# Nanobody recognition of CutA

The target is the divalent-cation tolerance protein CutA from Motilimonas.

Target sequence: MQQTFIMVLCSVPDNTEADKIATEILNAKLAACVTMQPNVYSMYHWQGEIHQDREVLMMIKTCSTLFEPLAEAIKAIHSYDTPEIIALPISQGEPRYLNWIDQVTQ

Starting nanobody (VHH), numbered sequentially like the target: DVQLVESGGGLVQPGGSLRLSCAASGDISSLHSMGWYRQAPGKQRELVATIYKNGLIYYADSVKGRFTISRDNAKNTVYLQMNSLRPEDTAVYYCNARQRTAIRSSIQYWGQGTLVTVSS

Predicted starting complex, target first:
């Protein structure tokens, strides 16, 4: 059976928290790669109003089987009460790249 | 509400040591993390170390191996043991605490700051 892969999206308030989370999940081999987009402008519903903030978007590549331990590690650091941690399936990828994801998350 | 009181700053020679303390009071049972930031003249405030409620610890690369953060839960106090101090560690050190509040929000609390000067 072939391993399946995901990209996990996670929004954080600033680069410092992004660095803390990335360091922890990479060291624990819960992720192969973390790409961060700073200065993301987020708009969202809260208490009957639309709020807006600047955040950092984390794009985390890993194996599907690691989602739960990955999410737990993120939640331990994340400063939001209900953080955005969502997975998108990687339907296709360059085979050597996908194999690398599997190898470094052992 | 949470109040943070720092102590332990001062003047020290290169290679020396200092221990900073941060005592927390008020509604402290809901804190997610406590830690230390520093700000040198003309520079942005930067993270030094964080200790989380579950015991996880993070250090900035610049202090790893030299600084140790610890917590005494009975005293609600966080310590920063600073060893092998260098002139570039000179800064005002701020205690910080974070409390989770919402989907995309947290409250930060800051102490008043304590000056650490590393100079011959």
């Amino acid at each position: 059976m072939q391993q399946t892969f995901i990209m996990v999206l996670c929004s954080v308030p600033d680069n410092t928290e992004a660095d803390k989370i990335a360091t922890e999940i990479l060291n624990a081999k819960l992720a192969a790669c973390v790409t961060m987009q700073p200065n993301v402008y987020s708009m969202y519903h809260w208490q009957g109003e639309i709020h807006q903030d600047r955040e950092v978007l984390m794009m985390i590549k890993t194996c599907s089987t690691l989602f739960e331990p990955l999410a737990e590690a993120i939640k331990a650091i994340h400063s939001y009460d209900t953080p955005e941690i969502i997975a998108l399936p990687i339907s296709q990828g360059e085979p050597r790249y996908l194999n690398w994801i599997d190898q470094v998350t052992q | 509400d949470v109040q943070l009181v720092e102590s332990g700053g001062g003047l020290v020679q290169p290679g020396g040591s200092l221990r900073l303390s941060c005592a927390a009071s008020g509604d402290i049972s809901s804190l997610h993390s406590m830690g230390w930031y520093r700000q040198a003249p003309g520079k942005q405030r930067e993270l030094v170390a964080t200790i989380y409620k579950n015991g996880l610890i993070y250090y900035a690369d610049s202090v790893k191996g030299r600084f140790t953060i610890s917590r005494d839960n009975a005293k609600n106090t966080v310590y920063l043991q600073m060893n092998s101090l260098r002139p570039e560690d000179t800064a005002v050190y701020y205690c910080n605490a974070r409390q989770r509040t919402a989907i995309r929000s947290s409250i930060q609390y800051w102490g008043q700051g304590t000056l650490v000067t590393v100079s011959s």

All structures and outcomes here come from a structural model and are plausible predictions, unconfirmed by experiment.

## CDR3 and the target's aromatic strand

The first variant is S33Y+I103F. The binder's S33, in CDR1, has no stable partner, while I103, in CDR3, rests against the target's W46. Predicted binding is stronger, and this becomes the working design. F103 lies against the target's Y44, W46 and T82 and forms a backbone hydrogen bond with T82, whereas Y33 only grazes K20 and S79. The binder's R100 loses contact with the target's D81. A flat ring plausibly suits the two target aromatics, though the swaps share the credit.

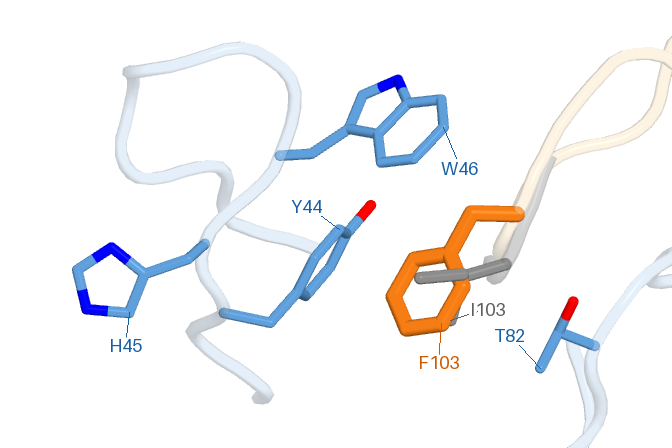
I103F beside the target's Y44, H45, W46 and T82, with the old side chain in gray, the new one in orange and target residues in blue. Each close-up shows one of several predicted models, with close polar atoms joined by dashes; the text counts only contacts that most of the models share.

H32F+L56H alters CDR1 and CDR2. The binder's H32 hydrogen-bonds to the backbone of the target's I77 and H78 and touches I77 and S79, while L56 leans on I77. The calculation disfavors the pair, so it is dropped. F32 touches all three target residues but cannot make histidine's hydrogen bonds, and H56 merely skims E24 and I77. Lost polar bonds and poorer hydrophobic cover may both contribute.

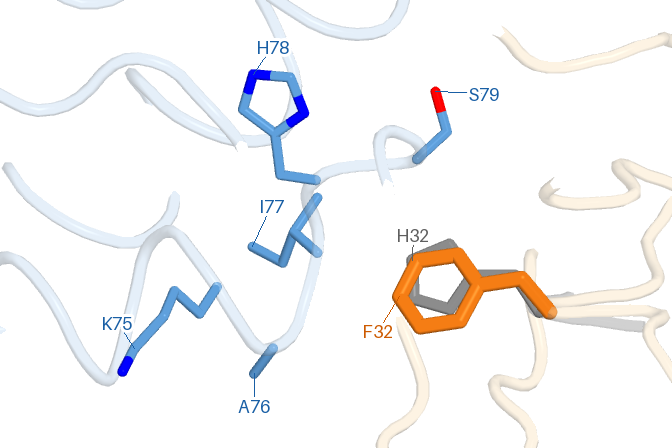
H32F with the target's K75, A76, I77, H78 and S79.

In F103L+S106G, both swaps fall in CDR3, where F103 meets the target's Y44, W46 and T82 and S106 sits against S79. Predicted affinity falls sharply, and the working design stands. The model cannot place this variant reliably, so its contacts are unknown. Leucine may cover the aromatic patch less well, and glycine may loosen the loop.

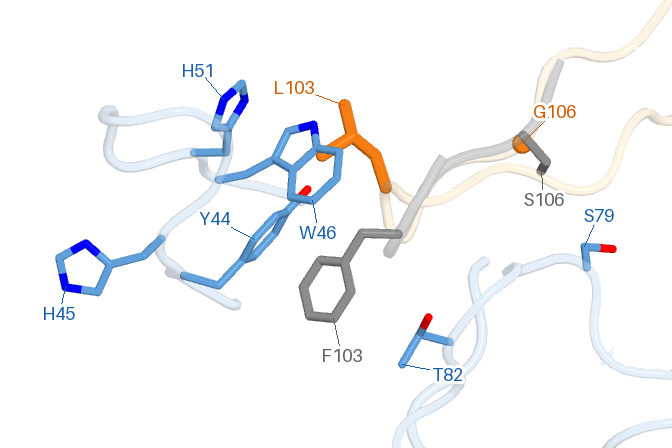
F103L+S106G laid onto the earlier design's pose, with the target's Y44, H45, W46, H51, S79 and T82.

A102E changes a CDR3 residue whose backbone hydrogen-bonds to that of the target's D81. The modelled interface improves, and the swap is carried forward. E102 only brushes the target's W46, Q47 and D81, but the binder's F103 now bonds to the backbones of both D81 and T82. With no salt bridge from the glutamate, a small shift in how the loop sits is a possible explanation.

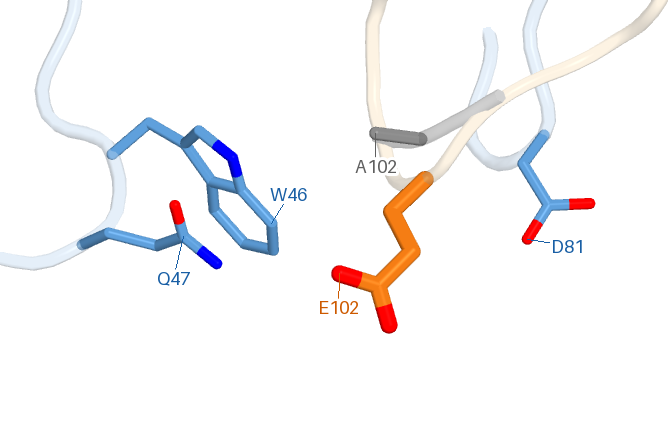
A102E near the target's W46, Q47 and D81.

## The target's 78–82 loop

R100D+F103T replaces two large CDR3 side chains. R100 hydrogen-bonds to the backbone of the target's K75 and H78 and lies along S79 and Y80; F103 covers Y44, W46 and T82. This variant is strongly disfavored by the calculation and is discarded. No dependable binding geometry emerges. Aspartate cannot donate arginine's hydrogen bonds and threonine offers little hydrophobic surface, so either could be responsible.

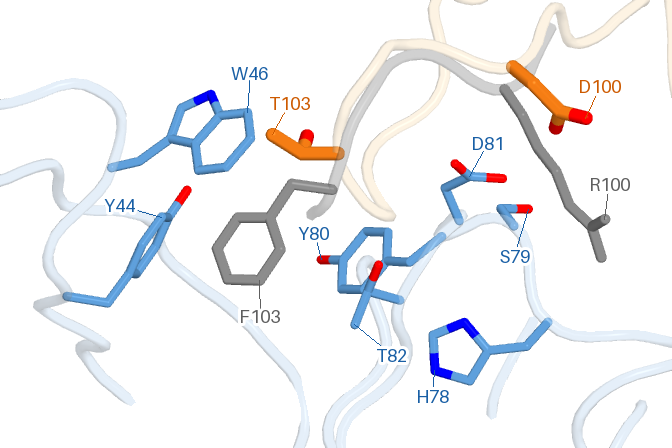
R100D+F103T laid onto the earlier design's pose, with the target's Y44, W46, H78, S79, Y80, D81 and T82.

Q99R+T101L involves the CDR3 residues on either side of R100. Q99 has no lasting target contact, and T101 just reaches the target's D81. Predicted affinity rises, and both swaps join the working design. R99 still has no partner and L101 remains marginal to D81. The binder's H32 even loses its nonpolar contacts with the target's I77 and S79, while keeping its hydrogen bonds. The contacts do not explain the gain.

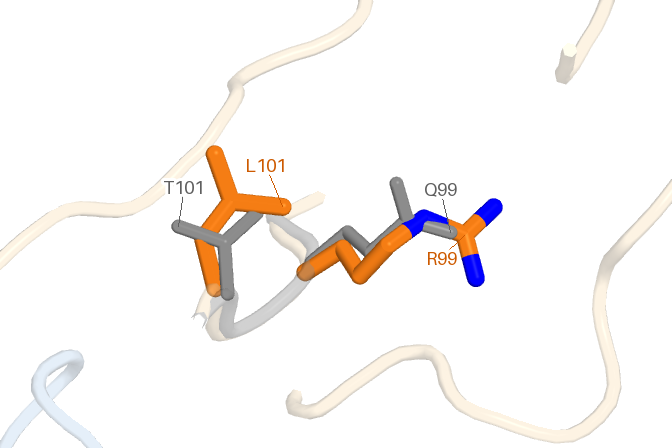
Q99R+T101L, with no target residue close enough to be drawn.

R100G+F103L removes the binder arginine that bonds to the target's K75 and H78, along with the ring that meets Y44 and W46. The modelled interface deteriorates badly, and neither swap is kept. The binder's position on the target becomes uncertain. Both broken-up contact patches could matter, and since leucine at 103 again arrives with a second swap, its own cost is unknown.

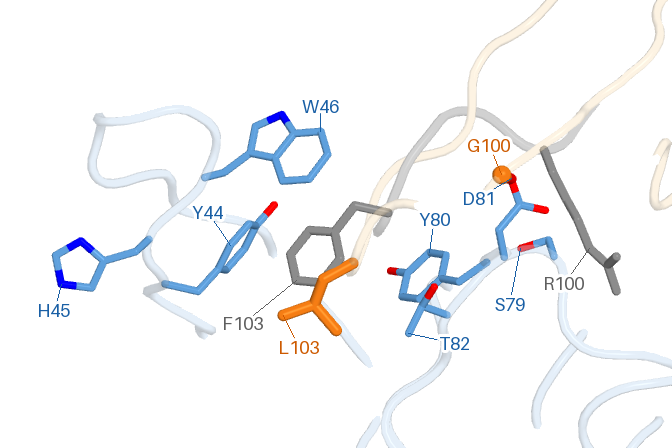
R100G+F103L with the target's Y44, H45, W46, S79, Y80, D81 and T82.

## The helical face around K20 and I77

Y52W+S106D pairs a CDR2 swap with one in CDR3. Y52 hydrogen-bonds to the target's K20 and rests on I77, and S106 touches S79. Predicted binding is much weaker, leaving the working design unchanged. The model finds no trustworthy arrangement for the complex. Tryptophan lacks the hydroxyl that can accept a bond from lysine, and aspartate may bring an unwelcome charge to a close contact.

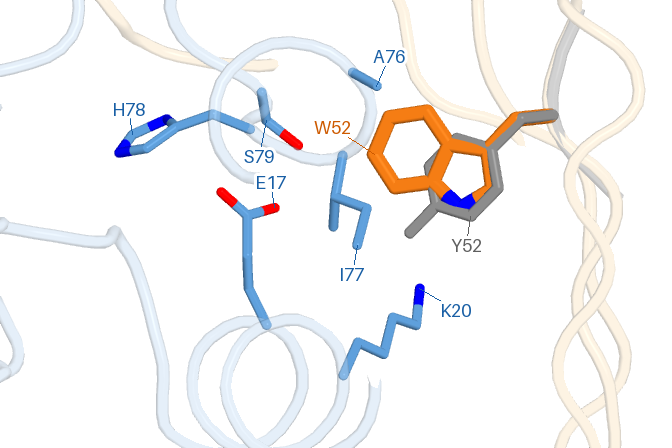
Y52W laid onto the earlier design's pose, with the target's E17, K20, A76, I77, H78 and S79.

In H32I+Y58H, the binder's H32 starts out bonded to the backbone of the target's I77 and H78, and Y58, in CDR2, lies against the helical residues K20 and T23. Predicted affinity falls, and the variant is set aside. I32 touches only S79 and H58 only K20. The binder's N54 gains a bond to the backbone of the target's A76, while R100 trades its bond to K75 for one to Y80. As with F32, the missing histidine bonds are a likely cost, perhaps compounded by the smaller ring at 58.

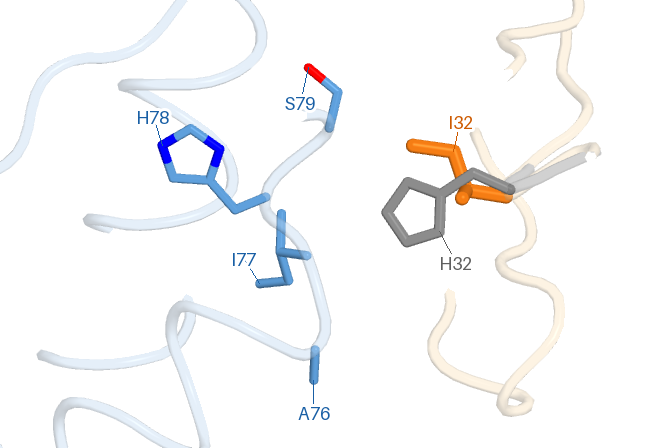
H32I beside the target's A76, I77, H78 and S79.

Y33S+Y58F restores the binder's original serine in place of a tyrosine that grazes the target's K20 and S79, and takes the hydroxyl off Y58, which meets K20 and T23. The calculation disfavors this combination, and both tyrosines stay. S33 has no steady partner, F58 touches K20 and I77 but not T23, and the binder's T50 loses its nonpolar contact with K20. Looser enclosure of the lysine may outweigh a new hydrogen bond from the binder's S106 to the target's S79.

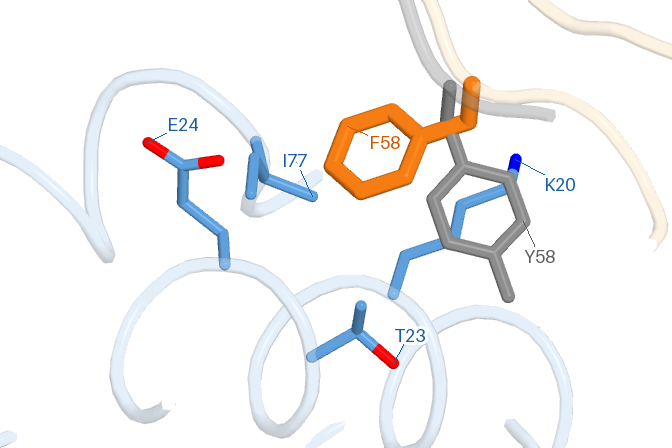
Y58F with the target's K20, T23, E24 and I77.

## CDR3 side chains along the strand and loop

F103M changes only the binder residue that spans the target's Y44, W46 and T82. Predicted affinity falls steeply, so phenylalanine remains. M103 preserves both backbone hydrogen bonds and still touches W46 and T82, but it misses Y44, and the binder's S106 parts from the target's S79. Backbone pairing alone thus seems insufficient. Like the starting isoleucine, methionine reaches just one of the two aromatics, which suggests that spanning both is the ring's advantage.

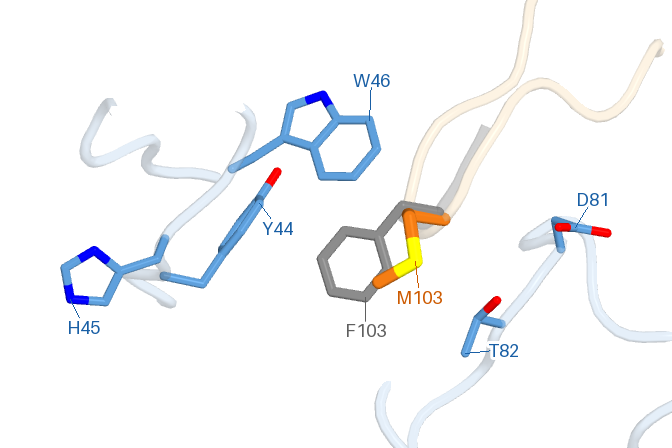
F103M beside the target's Y44, H45, W46, D81 and T82.

R100L puts a hydrophobic side chain where the binder's arginine bonds to the target's K75 and H78 and lies along S79 and Y80. Predicted binding is weaker, and the swap is not adopted. L100 retains only the S79 contact. Two salt bridges also vanish, from the binder's R98 to the target's D14 and from the binder's R104 to the target's E84. Arginine probably helps seat CDR3 by bonding to carbonyls at a helix end, which leucine, glycine and aspartate cannot do.

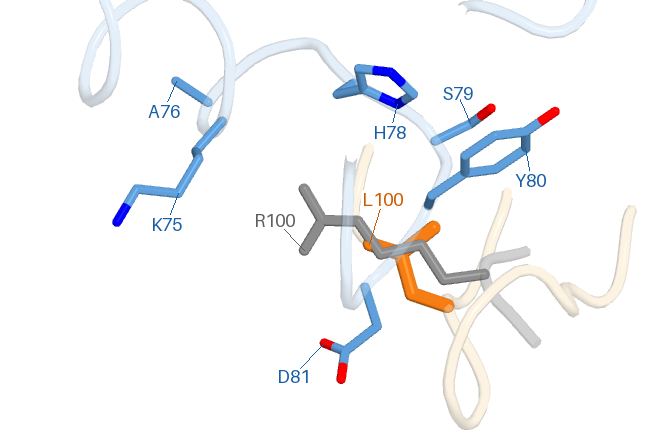
R100L with the target's K75, A76, H78, S79, Y80 and D81.

## Binder neighbors of the target's K20 and S79

Y33R introduces a charge in CDR1, where tyrosine makes glancing contact with the target's K20 and S79. The calculation disfavors it heavily, and Y33 is retained. The variant has no convincing placement on the target. Repulsion from K20 is one possibility, as neutral serine at this position still permits a defined complex. Even a lightly contacting position can evidently constrain the design.

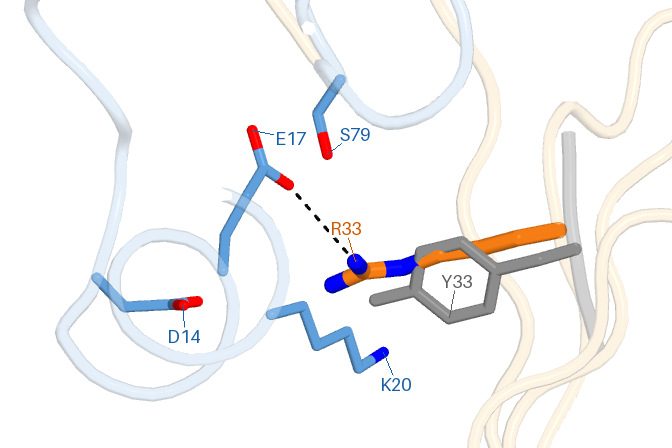
Y33R near the target's D14, E17, K20 and S79.

N54R+S106R adds two arginines to the binder, replacing a CDR2 asparagine that skims the target's A76 and the serine against S79. The modelled interface deteriorates severely, and the working design holds. No reliable contacts can be read. Arginine may be too bulky at 106, but every swap there has come with another, so the preference for serine is tentative.

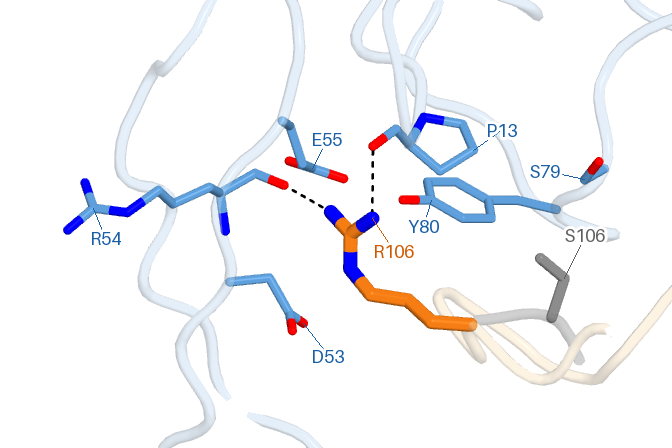
S106R with the target's P13, D53, R54, E55, S79 and Y80.

Y33F+Y52P alters two binder tyrosines: Y33, at the fringe of the target's K20 and S79, and Y52, bonded to K20 and touching I77. Predicted binding is far weaker, and the pair is rejected. The model settles on no clear complex. Proline, like tryptophan, lacks the hydroxyl for K20 and may also distort CDR2, although a cost from F33 cannot be excluded.

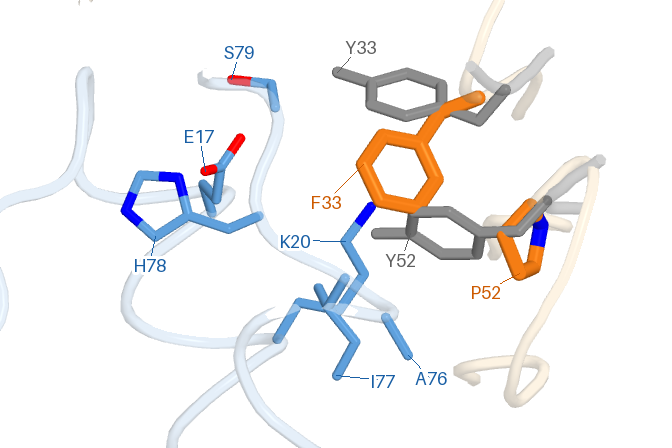
Y33F+Y52P with the target's E17, K20, A76, I77, H78 and S79.

## The near side of CDR3

L101H replaces a binder leucine that only just meets the target's D81. Predicted affinity falls, so leucine stays. H101 makes faint contact with S79 and D81, while the binder's H32 and R100 gain contacts with the target's I77 and D81, respectively. These changes offer no clear explanation, though leucine may favor a suitable loop shape.

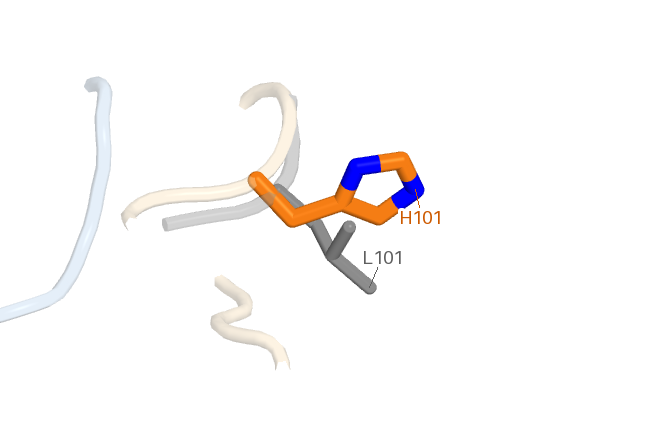
L101H, with no target residue close enough to be drawn.

R98Y exchanges a CDR3 arginine that forms a salt bridge with the target's D14 and touches P13 and S79. The modelled interface deteriorates, and R98 is kept. Y98 touches S79 and bonds to its backbone, but the D14 bridge and P13 contact are gone. The binder's R104 swaps its bridge to the target's E84 for one to D53, and the binder's R100 and S106 lose Y80 and S79, respectively. The charge pair probably helps hold the loop in place.

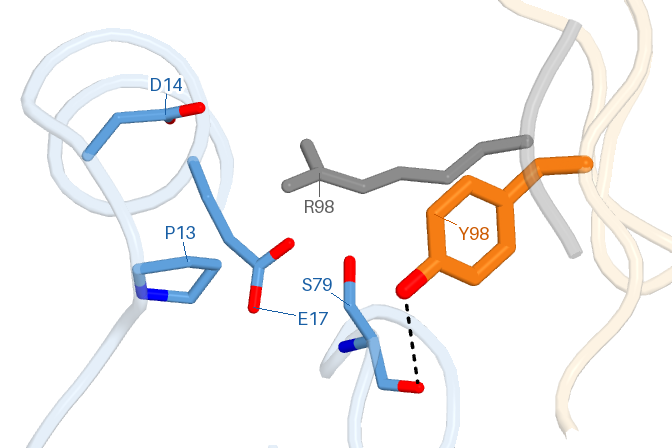
R98Y with the target's P13, D14, E17 and S79.

## What CutA asks of a binder

The best design carries S33Y+Q99R+T101L+A102E+I103F. Its predicted binding is much stronger than that of the starting nanobody, and the model is moderately confident in the interface.

Final sequence: DVQLVESGGGLVQPGGSLRLSCAASGDISSLHYMGWYRQAPGKQRELVATIYKNGLIYYADSVKGRFTISRDNAKNTVYLQMNSLRPEDTAVYYCNARRRLEFRSSIQYWGQGTLVTVSS

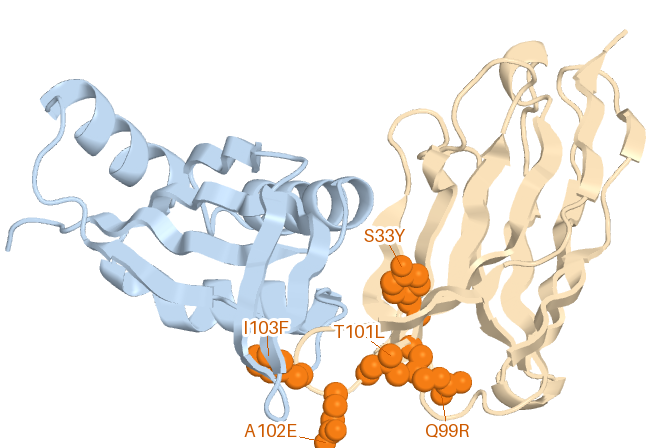
The whole final complex, with the target in pale blue, the binder in pale orange and side chains that differ from the start as orange spheres.

In CDR3, the predictions favor phenylalanine at 103, spanning the target's Y44 and W46 while its backbone pairs with D81 and T82. They favor arginine at 98 for the target's D14 and at 100 for the backbone of K75 and H78. The binder's R104, never varied, bridges to the target's E55 and E84 and lies against Y44 and Y80. The binder's R99, L101 and E102 are favored despite little direct contact.

On the helical face, the favored design surrounds the target's K20 with the binder's L47, T50, Y52 and Y58, with hydrogen bonds from T50 and Y52. The binder's Y52 and L56 cover the target's I77, and H32 bonds to the backbone of I77 and H78. Tyrosine at binder position 33 and a small serine at 106 complete the set. Support for 32, 52, 56, 58, 99 and 106 comes only from paired swaps.

The calculations argue against losing the ring at binder position 103, removing the arginines at 98 or 100, and placing arginine at 33, near the target's K20. More tentatively, they disfavor nonpolar residues at 32 and replacements for Y52 or S106.